# A nanobody against Trichoplax leucine-rich repeat-containing protein 1

The site is a patch of strands and loops where aromatic rings lie among small residues, basic side chains and exposed backbone. A binder has to cover its nonpolar parts without leaving buried polar groups short of partners. The target is Leucine-rich repeat-containing protein 1 from Trichoplax sp. H2, possibly a single domain of it. All structures and outcomes here come from computation, not measurement.

Target sequence: GPLGSTIITSLQRKEGHSLGFSITGGFKQADGQYSGIYISKIAKDSIAAVDGKLSAGDILLKINDESMTNVPHSRAVQMLRSEGKIITIVASRQQ

Starting nanobody: QVQLQESGGGLVQPGGSLRLSCAASGSIYEIFRMGWYRQTPGNQRELVATITNDGTTNYADSLKGRFTISRENAENTVYLQMNSLKPEDTAIYYCKYLVLLRSGRLKTYWGQGTQVTVSS

Computed backbone of the complex, before any changes:
């Protein structure tokens, strides 16, 4: 469909280390809904960079079992900071 | 709204070099990806190269080693250095940006195109 290609990856967290990608979006719009959650940057030499599957501009669809559609920025950050050792990301990439 | 402006095209002899540039202006929150595409009459635009905001590059296989994409972080500008040009590189070259607008919408923008002609 028009969503582009789907990326699914699992990142193994190390205690005391970030996954190495930044998100933006999740901003409340006029209709009360939230804009999409996008990867804004992949830090050099990070867990995410070594994994190699995510890229700036990818829209996050799920973190573990939770949808990232119509969620505030703070919820997406909370999910990325969860205590689980393995974080599964489902994302979509536009052409 | 966002506007892209290419420059640097022209007529060049085989074996020569050109450097294209493309600058973006408008209501930009963030530019995730910049790229160059080219088109000959009767054909679809084909990928030349892309660069993401973290510097990761991707090139069409057939152009590997002759063309280099780069970006100027402070000025929202992407460049394409084209070396060892061949007649088959003759095309209109377009820049393309993947942009997150201040409105929160993700949108693709194209430049107007710049002609590159490689002829003896």
């Amino acid at each position: 469909g028009p969503l582009g290609s789907t990326i699914i990856t699992s990142l193994q967290r190390k205690e005391g280390h970030s996954l190495g990608f930044s998100i933006t979006g999740g901003f409340k719009q006029a209709d009360g809904q939230y804009s999409g959650i996008y990867i804004s940057k992949i830090a050099k030499d990070s867990i995410a960079a070594v994994d190699g599957k995510l890229s700036a501009g990818d829209i996050l669809l799920k973190i573990n079992d939770e949808s990232m559609t119509n969620v505030p920025h703070s919820r997406a950050v909370q999910m990325l900071r969860s205590e689980g050792k393995i974080i599964t990301i489902v994302a979509s990439r536009q052409q | 709204q966002v506007q892209l402006q290419e420059s640097g095209g022209g007529l060049v002899q085989p074996g020569g070099s050109l450097r294209l540039s493309c600058a973006a202006s408008g209501s930009i929150y963030e530019i995730f990806r910049m790229g160059w595409y080219r088109q000959t009459p009767g054909n679809q635009r084909e990928l030349v190269a892309t660069i993401t905001n973290d510097g990761t590059t991707n090139y069409a296989d057939s152009l590997k080693g002759r063309f280099t994409i780069s970006r100027e972080n402070a000025e929202n500008t992407v460049y394409l250095q084209m070396n060892s040009l061949k007649p088959e590189d003759t095309a209109i070259y377009y820049c393309k940006y993947l942009v997150l607008l201040r409105s929160g919408r993700l949108k693709t923008y194209w430049g107007q195109g710049t002609q590159v002609t490689v002829s003896s």

Numbering runs sequentially along each chain, not by an antibody scheme. Each round begins from the best design so far, the parent sequence, and is compared with it.

## CDR3, CDR1 and the aromatic surface

Round 1 makes G104F in CDR3. The starting nanobody has no reliable placement on the target, so Gly104 has no assignable contacts. The variant ranks far higher and becomes the parent sequence. Phe104 rests against target Phe27, and this pairing of rings probably provides an anchor that glycine cannot.

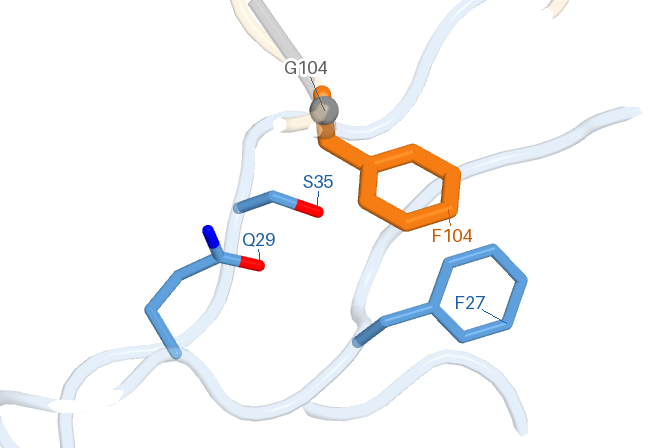
G104F beside target Phe27, Gln29 and Ser35, with the old residue gray, the new one orange and target residues blue. Dashes in these pictures mark polar contacts in a single prediction; the text goes by what most predictions agree on, which may be fewer bonds.

Round 2 tries F32L in CDR1, where Phe32 covers target Tyr38, Ala56 and Gly57. The change is predicted to be very harmful. No dependable pose remains, suggesting that leucine cannot replace a broad, flat ring over these residues.

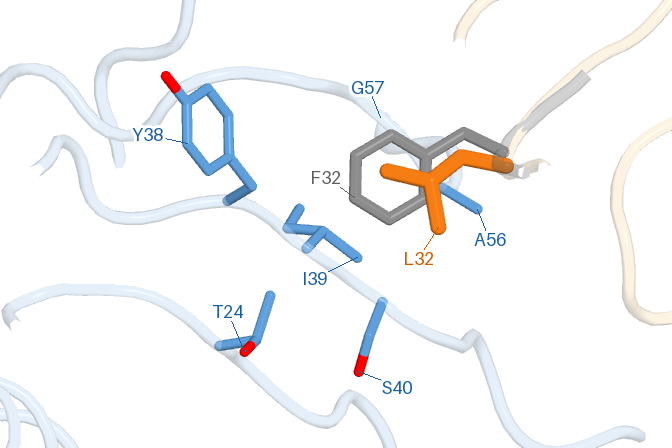
F32L with target Thr24, Tyr38, Ala56 and Gly57.

In round 3, L106A shortens a CDR3 side chain lying against target Tyr38 and Gln94. It is predicted to be harmless but offers no gain, so Leu106 stays. Ala106 still touches target Tyr38 and hydrogen-bonds to it through its own backbone, while binder Arg33 loses its bond to the target Gln94 backbone. Gains and losses may cancel.

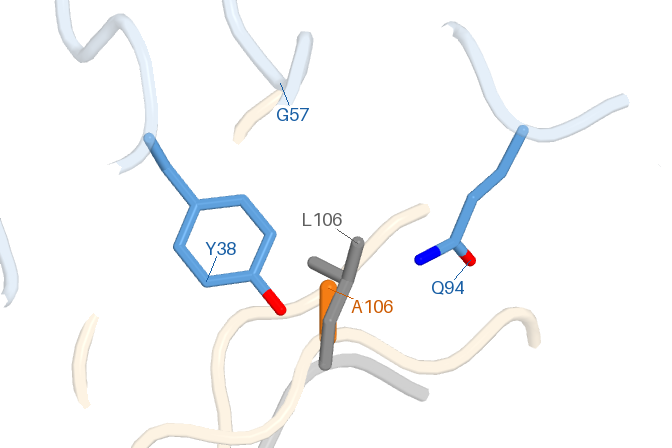
L106A with target Tyr38, Gly57 and Gln94.

## CDR2 and the target backbone

Round 4 introduces D54E at an aspartate that hydrogen-bonds to the backbone of target Ile42. The design ranks lower. Glu54 leans on target Lys41 and Ile42 without that bond, and the bonds from binder Glu30 to target Ser40 and from the binder Ser103 backbone to target Gln29 also disappear. The extra methylene may nudge the neighboring loops out of register.

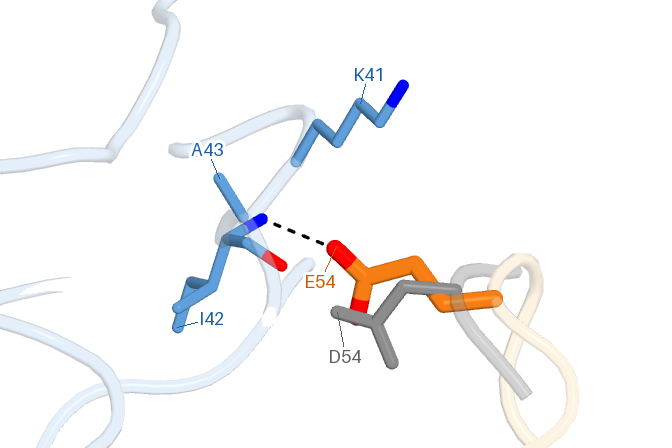
D54E with target Lys41, Ile42 and Ala43.

## Nonpolar and polar contacts across the loops

Round 5 makes L98I in CDR3, where Leu98 only grazes target Gly57 and Gln94. This ranks far lower, and the binder's placement becomes uncertain. Such faint contacts do not explain the drop; branching nearer the backbone may disturb the loop's shape.

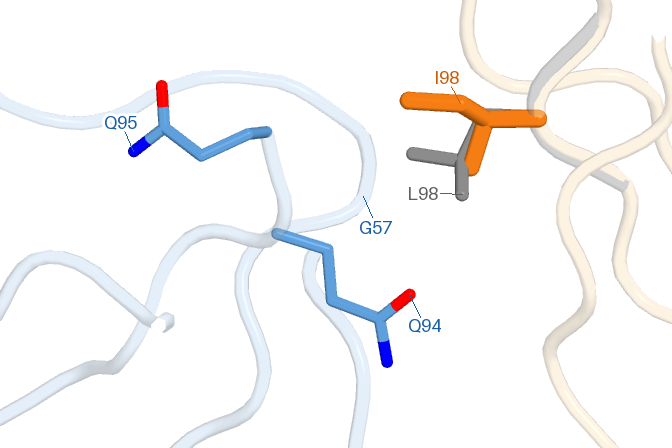
L98I laid onto the parent's pose, near target Gly57, Gln94 and Gln95.

Round 6 combines E30P+S103F. In CDR1, Glu30 hydrogen-bonds to target Ser40; in CDR3, the Ser103 backbone bonds to target Gln29. Together the changes are predicted to be very harmful, leaving no credible pose. Proline removes a carboxylate and constrains the backbone, while phenylalanine adds bulk, and either could be responsible.

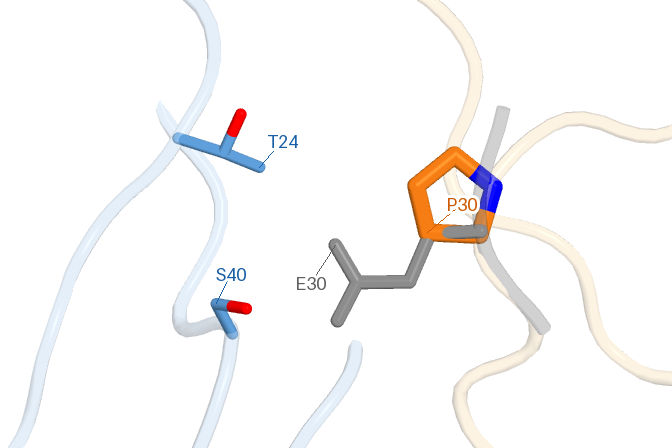
E30P laid onto the parent's pose, near target Thr24 and Ser40.

With T52S+F104E, round 7 alters a CDR2 threonine that brushes target Ser55 and the ring that meets target Phe27. The pair ranks far lower and cannot be placed reliably. Putting a charge where the ring was is a plausible cause, given round 1, but its effect is not separated from that of T52S.

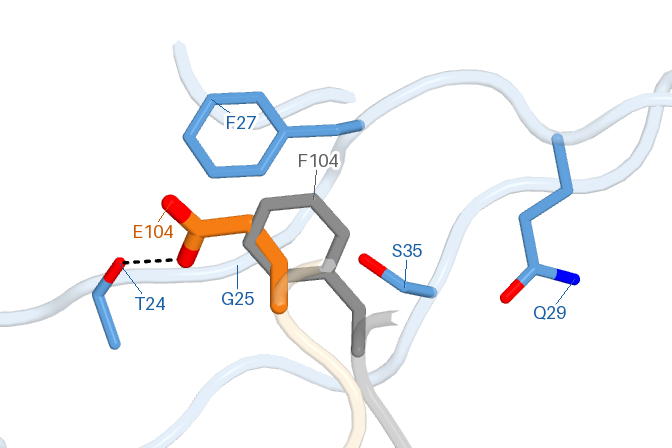
F104E with target Phe27, Gln29 and Ser35.

Round 8 tests L100T at a CDR3 leucine resting on target Tyr38. The prediction is that it is very harmful. No settled pose emerges, perhaps because the shorter, more polar threonine covers the tyrosine poorly. The parent sequence still carries only G104F.

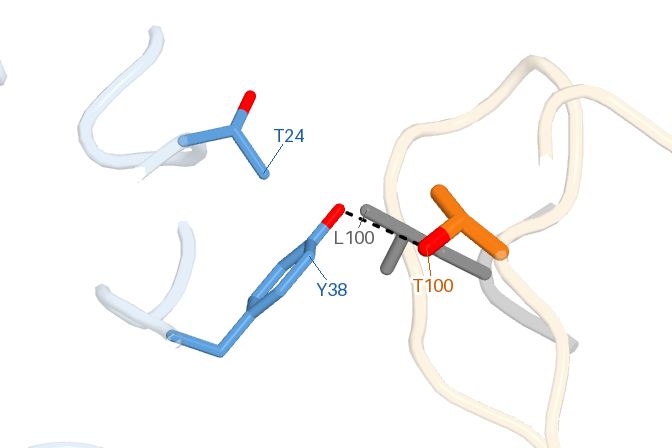
L100T with target Thr24 and Tyr38.

## Around target Tyr38, Ser40 and Gly57

Round 9 makes L106Q, again replacing the leucine that touches target Tyr38 and Gln94. The change is predicted to be helpful and joins the parent sequence. Gln106 keeps the contact with target Tyr38 and adds a hydrogen bond to the target Gly57 backbone. An amide may suit this boundary between a ring and exposed backbone.

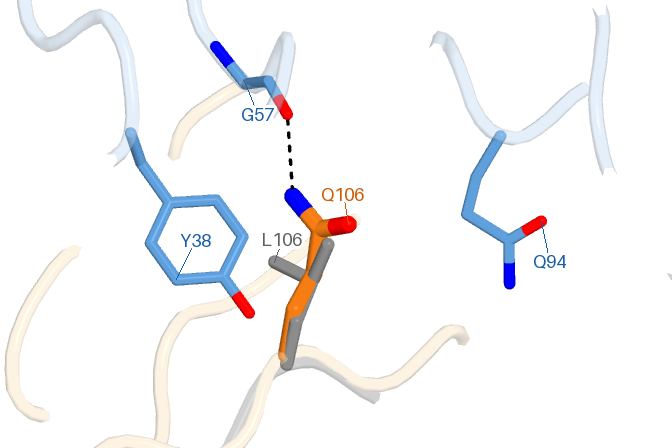
L106Q with target Tyr38, Gly57 and Gln94.

Round 10 applies Y29R+F104I. Tyr29 of CDR1 and Phe104 of CDR3 both lie against target Phe27, and the latter also meets target Ser35. The variant ranks far lower. Its pose shifts: Arg29 bonds to the target Ala56 backbone and touches target Gly57, while Ile104 sits on target Tyr38 and Gly57. Binder Glu30 and Asp54 lose their hydrogen bonds, and binder Phe32 leaves target Thr24. The two rings probably help fix the orientation, though their separate shares are unknown.

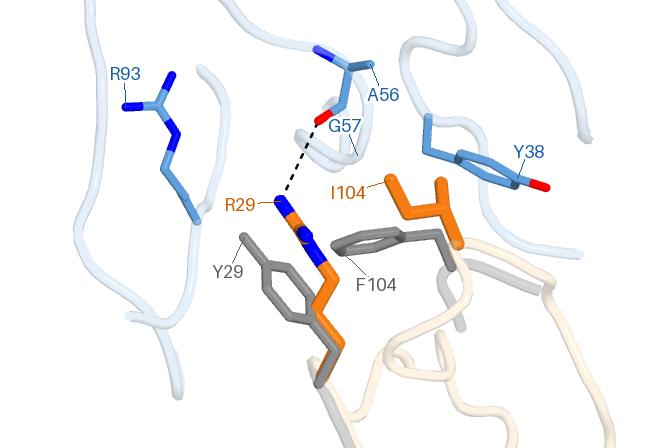
Y29R+F104I, with the old binder laid onto the new pose, near target Tyr38, Ala56, Gly57 and Arg93.

In round 11, E30D shortens the acid that hydrogen-bonds to target Ser40. This is predicted to be harmful. Asp30 scarcely reaches that serine, and binder Phe32 loses contact with target Thr24. Since the charge is unchanged, reach seems to matter.

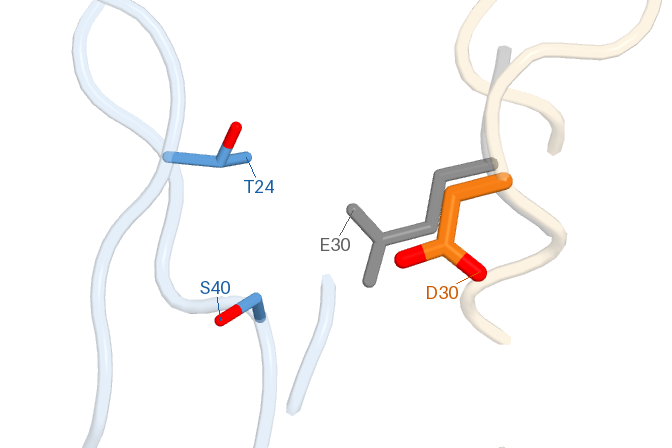
E30D with target Thr24 and Ser40.

Round 12 tries L98F at the leucine that skims target Gly57 and Gln94. The result ranks far lower. Phe98 presses on both residues, and binder Glu30 gains packing against target Ser40. However, binder Phe32 parts from target Thr24, and binder Arg33 and Asp54 lose their bonds to the target backbone. The ring may act as a wedge; with round 5, this suggests that leucine's particular shape matters here.

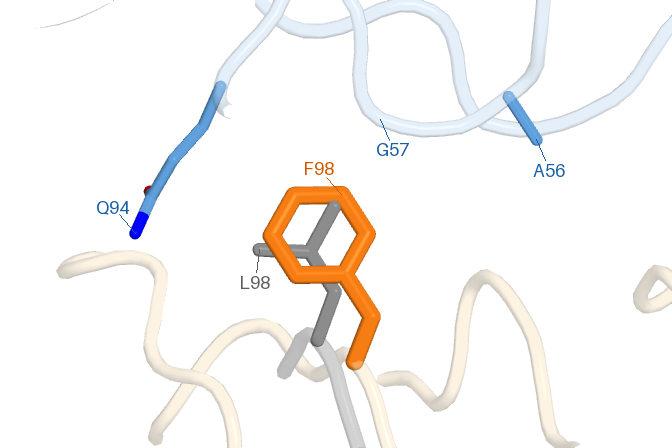
L98F with target Ala56, Gly57 and Gln94.

## CDR2 beside target Lys41 and Ile42

Round 13 makes D54P, removing the carboxylate that bonds to the target Ile42 backbone. It ranks about level with the parent sequence and is not kept. Pro54 makes only glancing contact with target Lys41 and Ile42, so the bond appears dispensable. Proline may compensate by stiffening the turn.

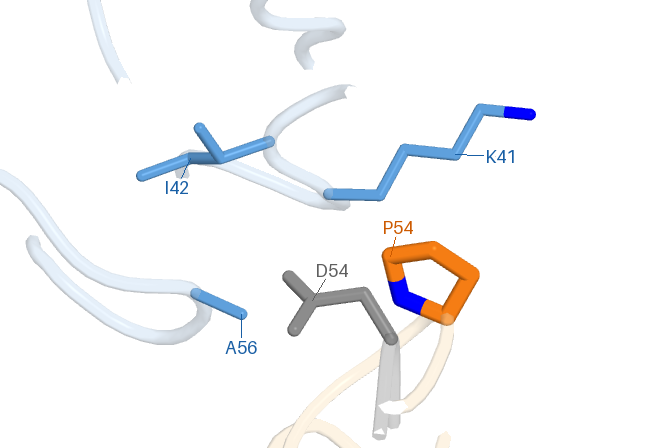
D54P with target Lys41, Ile42 and Ala56.

Round 14 turns that same backbone-bonded aspartate into an amide with D54N. The variant ranks lower, although Asn54 preserves the bond to target Ile42. Losing a negative charge near target Lys41 could contribute, but neutral proline is tolerated and charged glutamate is not. Neither contacts nor charge alone explain this position.

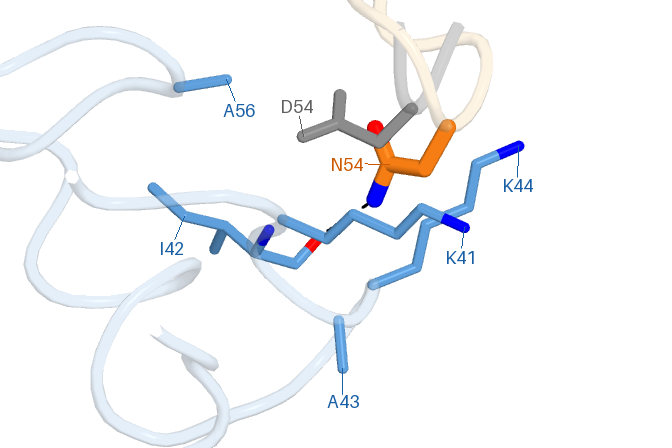
D54N with target Lys41, Ile42 and Lys44.

## Along the CDR3 loop

Round 15 pairs L101G+R105K, at two positions with no lasting target contact. The combination ranks higher, and both changes enter the parent sequence. Neither new residue engages the target steadily, but binder Leu98 now settles against target Gln94. An indirect effect on loop shape is plausible, and neither change can be credited alone.

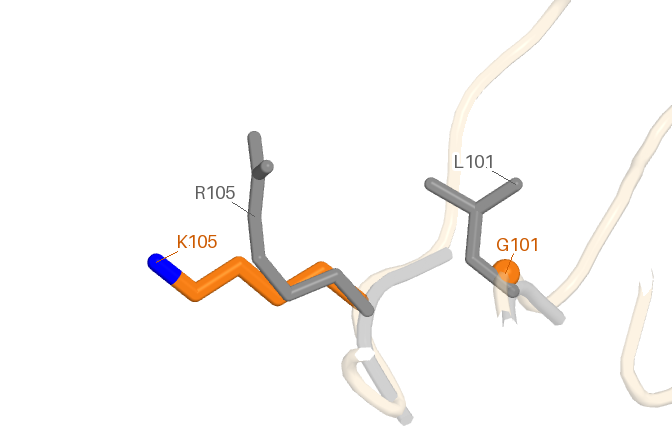
L101G+R105K, with no target residue near enough to be drawn.

Round 16 makes Q106G, removing the side chain that touches target Tyr38 and bonds to the target Gly57 backbone. The change is predicted to be harmless, with no advantage, and Gln106 stays. Gly106 bonds to target Tyr38 through its backbone, binder Leu98 gains contact with target Gly57, and binder Arg33 is no longer close to the like charge of target Arg93. These adjustments may offset the lost amide.

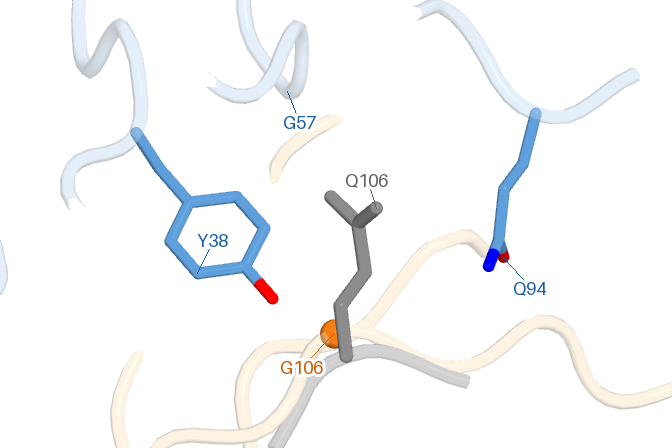
Q106G with target Tyr38, Gly57 and Gln94.

## The whole interface

The best design carries G104F+L106Q+L101G+R105K. It ranks far higher than the start, and its interface is predicted with confidence.

Final nanobody: QVQLQESGGGLVQPGGSLRLSCAASGSIYEIFRMGWYRQTPGNQRELVATITNDGTTNYADSLKGRFTISRENAENTVYLQMNSLKPEDTAIYYCKYLVLGRSFKQKTYWGQGTQVTVSS

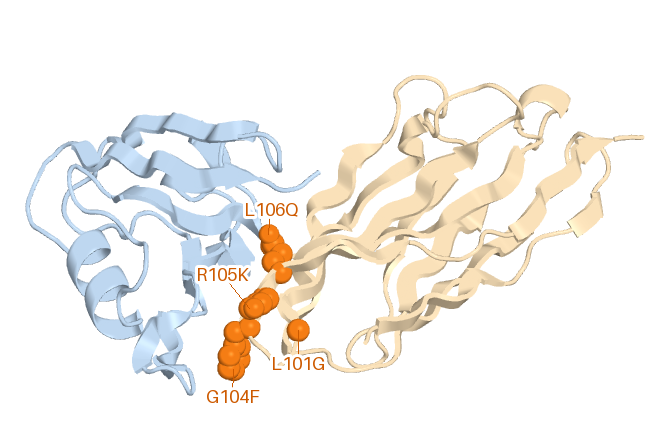
The final complex, with the target pale blue, the binder pale orange and side chains that differ from the start as orange spheres.

The predictions favor nonpolar cover for the target's two aromatic residues at this site. Binder Phe104, accompanied by Tyr29, meets target Phe27, while binder Phe32 and Leu100 cover target Tyr38. Rings are preferred at binder positions 32 and 104, and leucine at 98 and 100.

Around this core, the favored design hydrogen-bonds largely to target backbone, through binder Arg33, Asn53, Asp54, Lys96 and Gln106, of which only Asp54 and Gln106 are tested. Binder position 30 favors glutamate, long enough to reach target Ser40, and position 54 accepts aspartate or proline. Position 106 prefers glutamine to leucine but tolerates small residues, and Gly101 with Lys105 is favored as a pair.

The predictions argue against stripping rings from the binder's core, putting threonine at 100, or reshaping Leu98 even when that adds local contact. They also warn against assuming that similar residues are interchangeable: E30D, D54E, D54N and L98I all rank lower.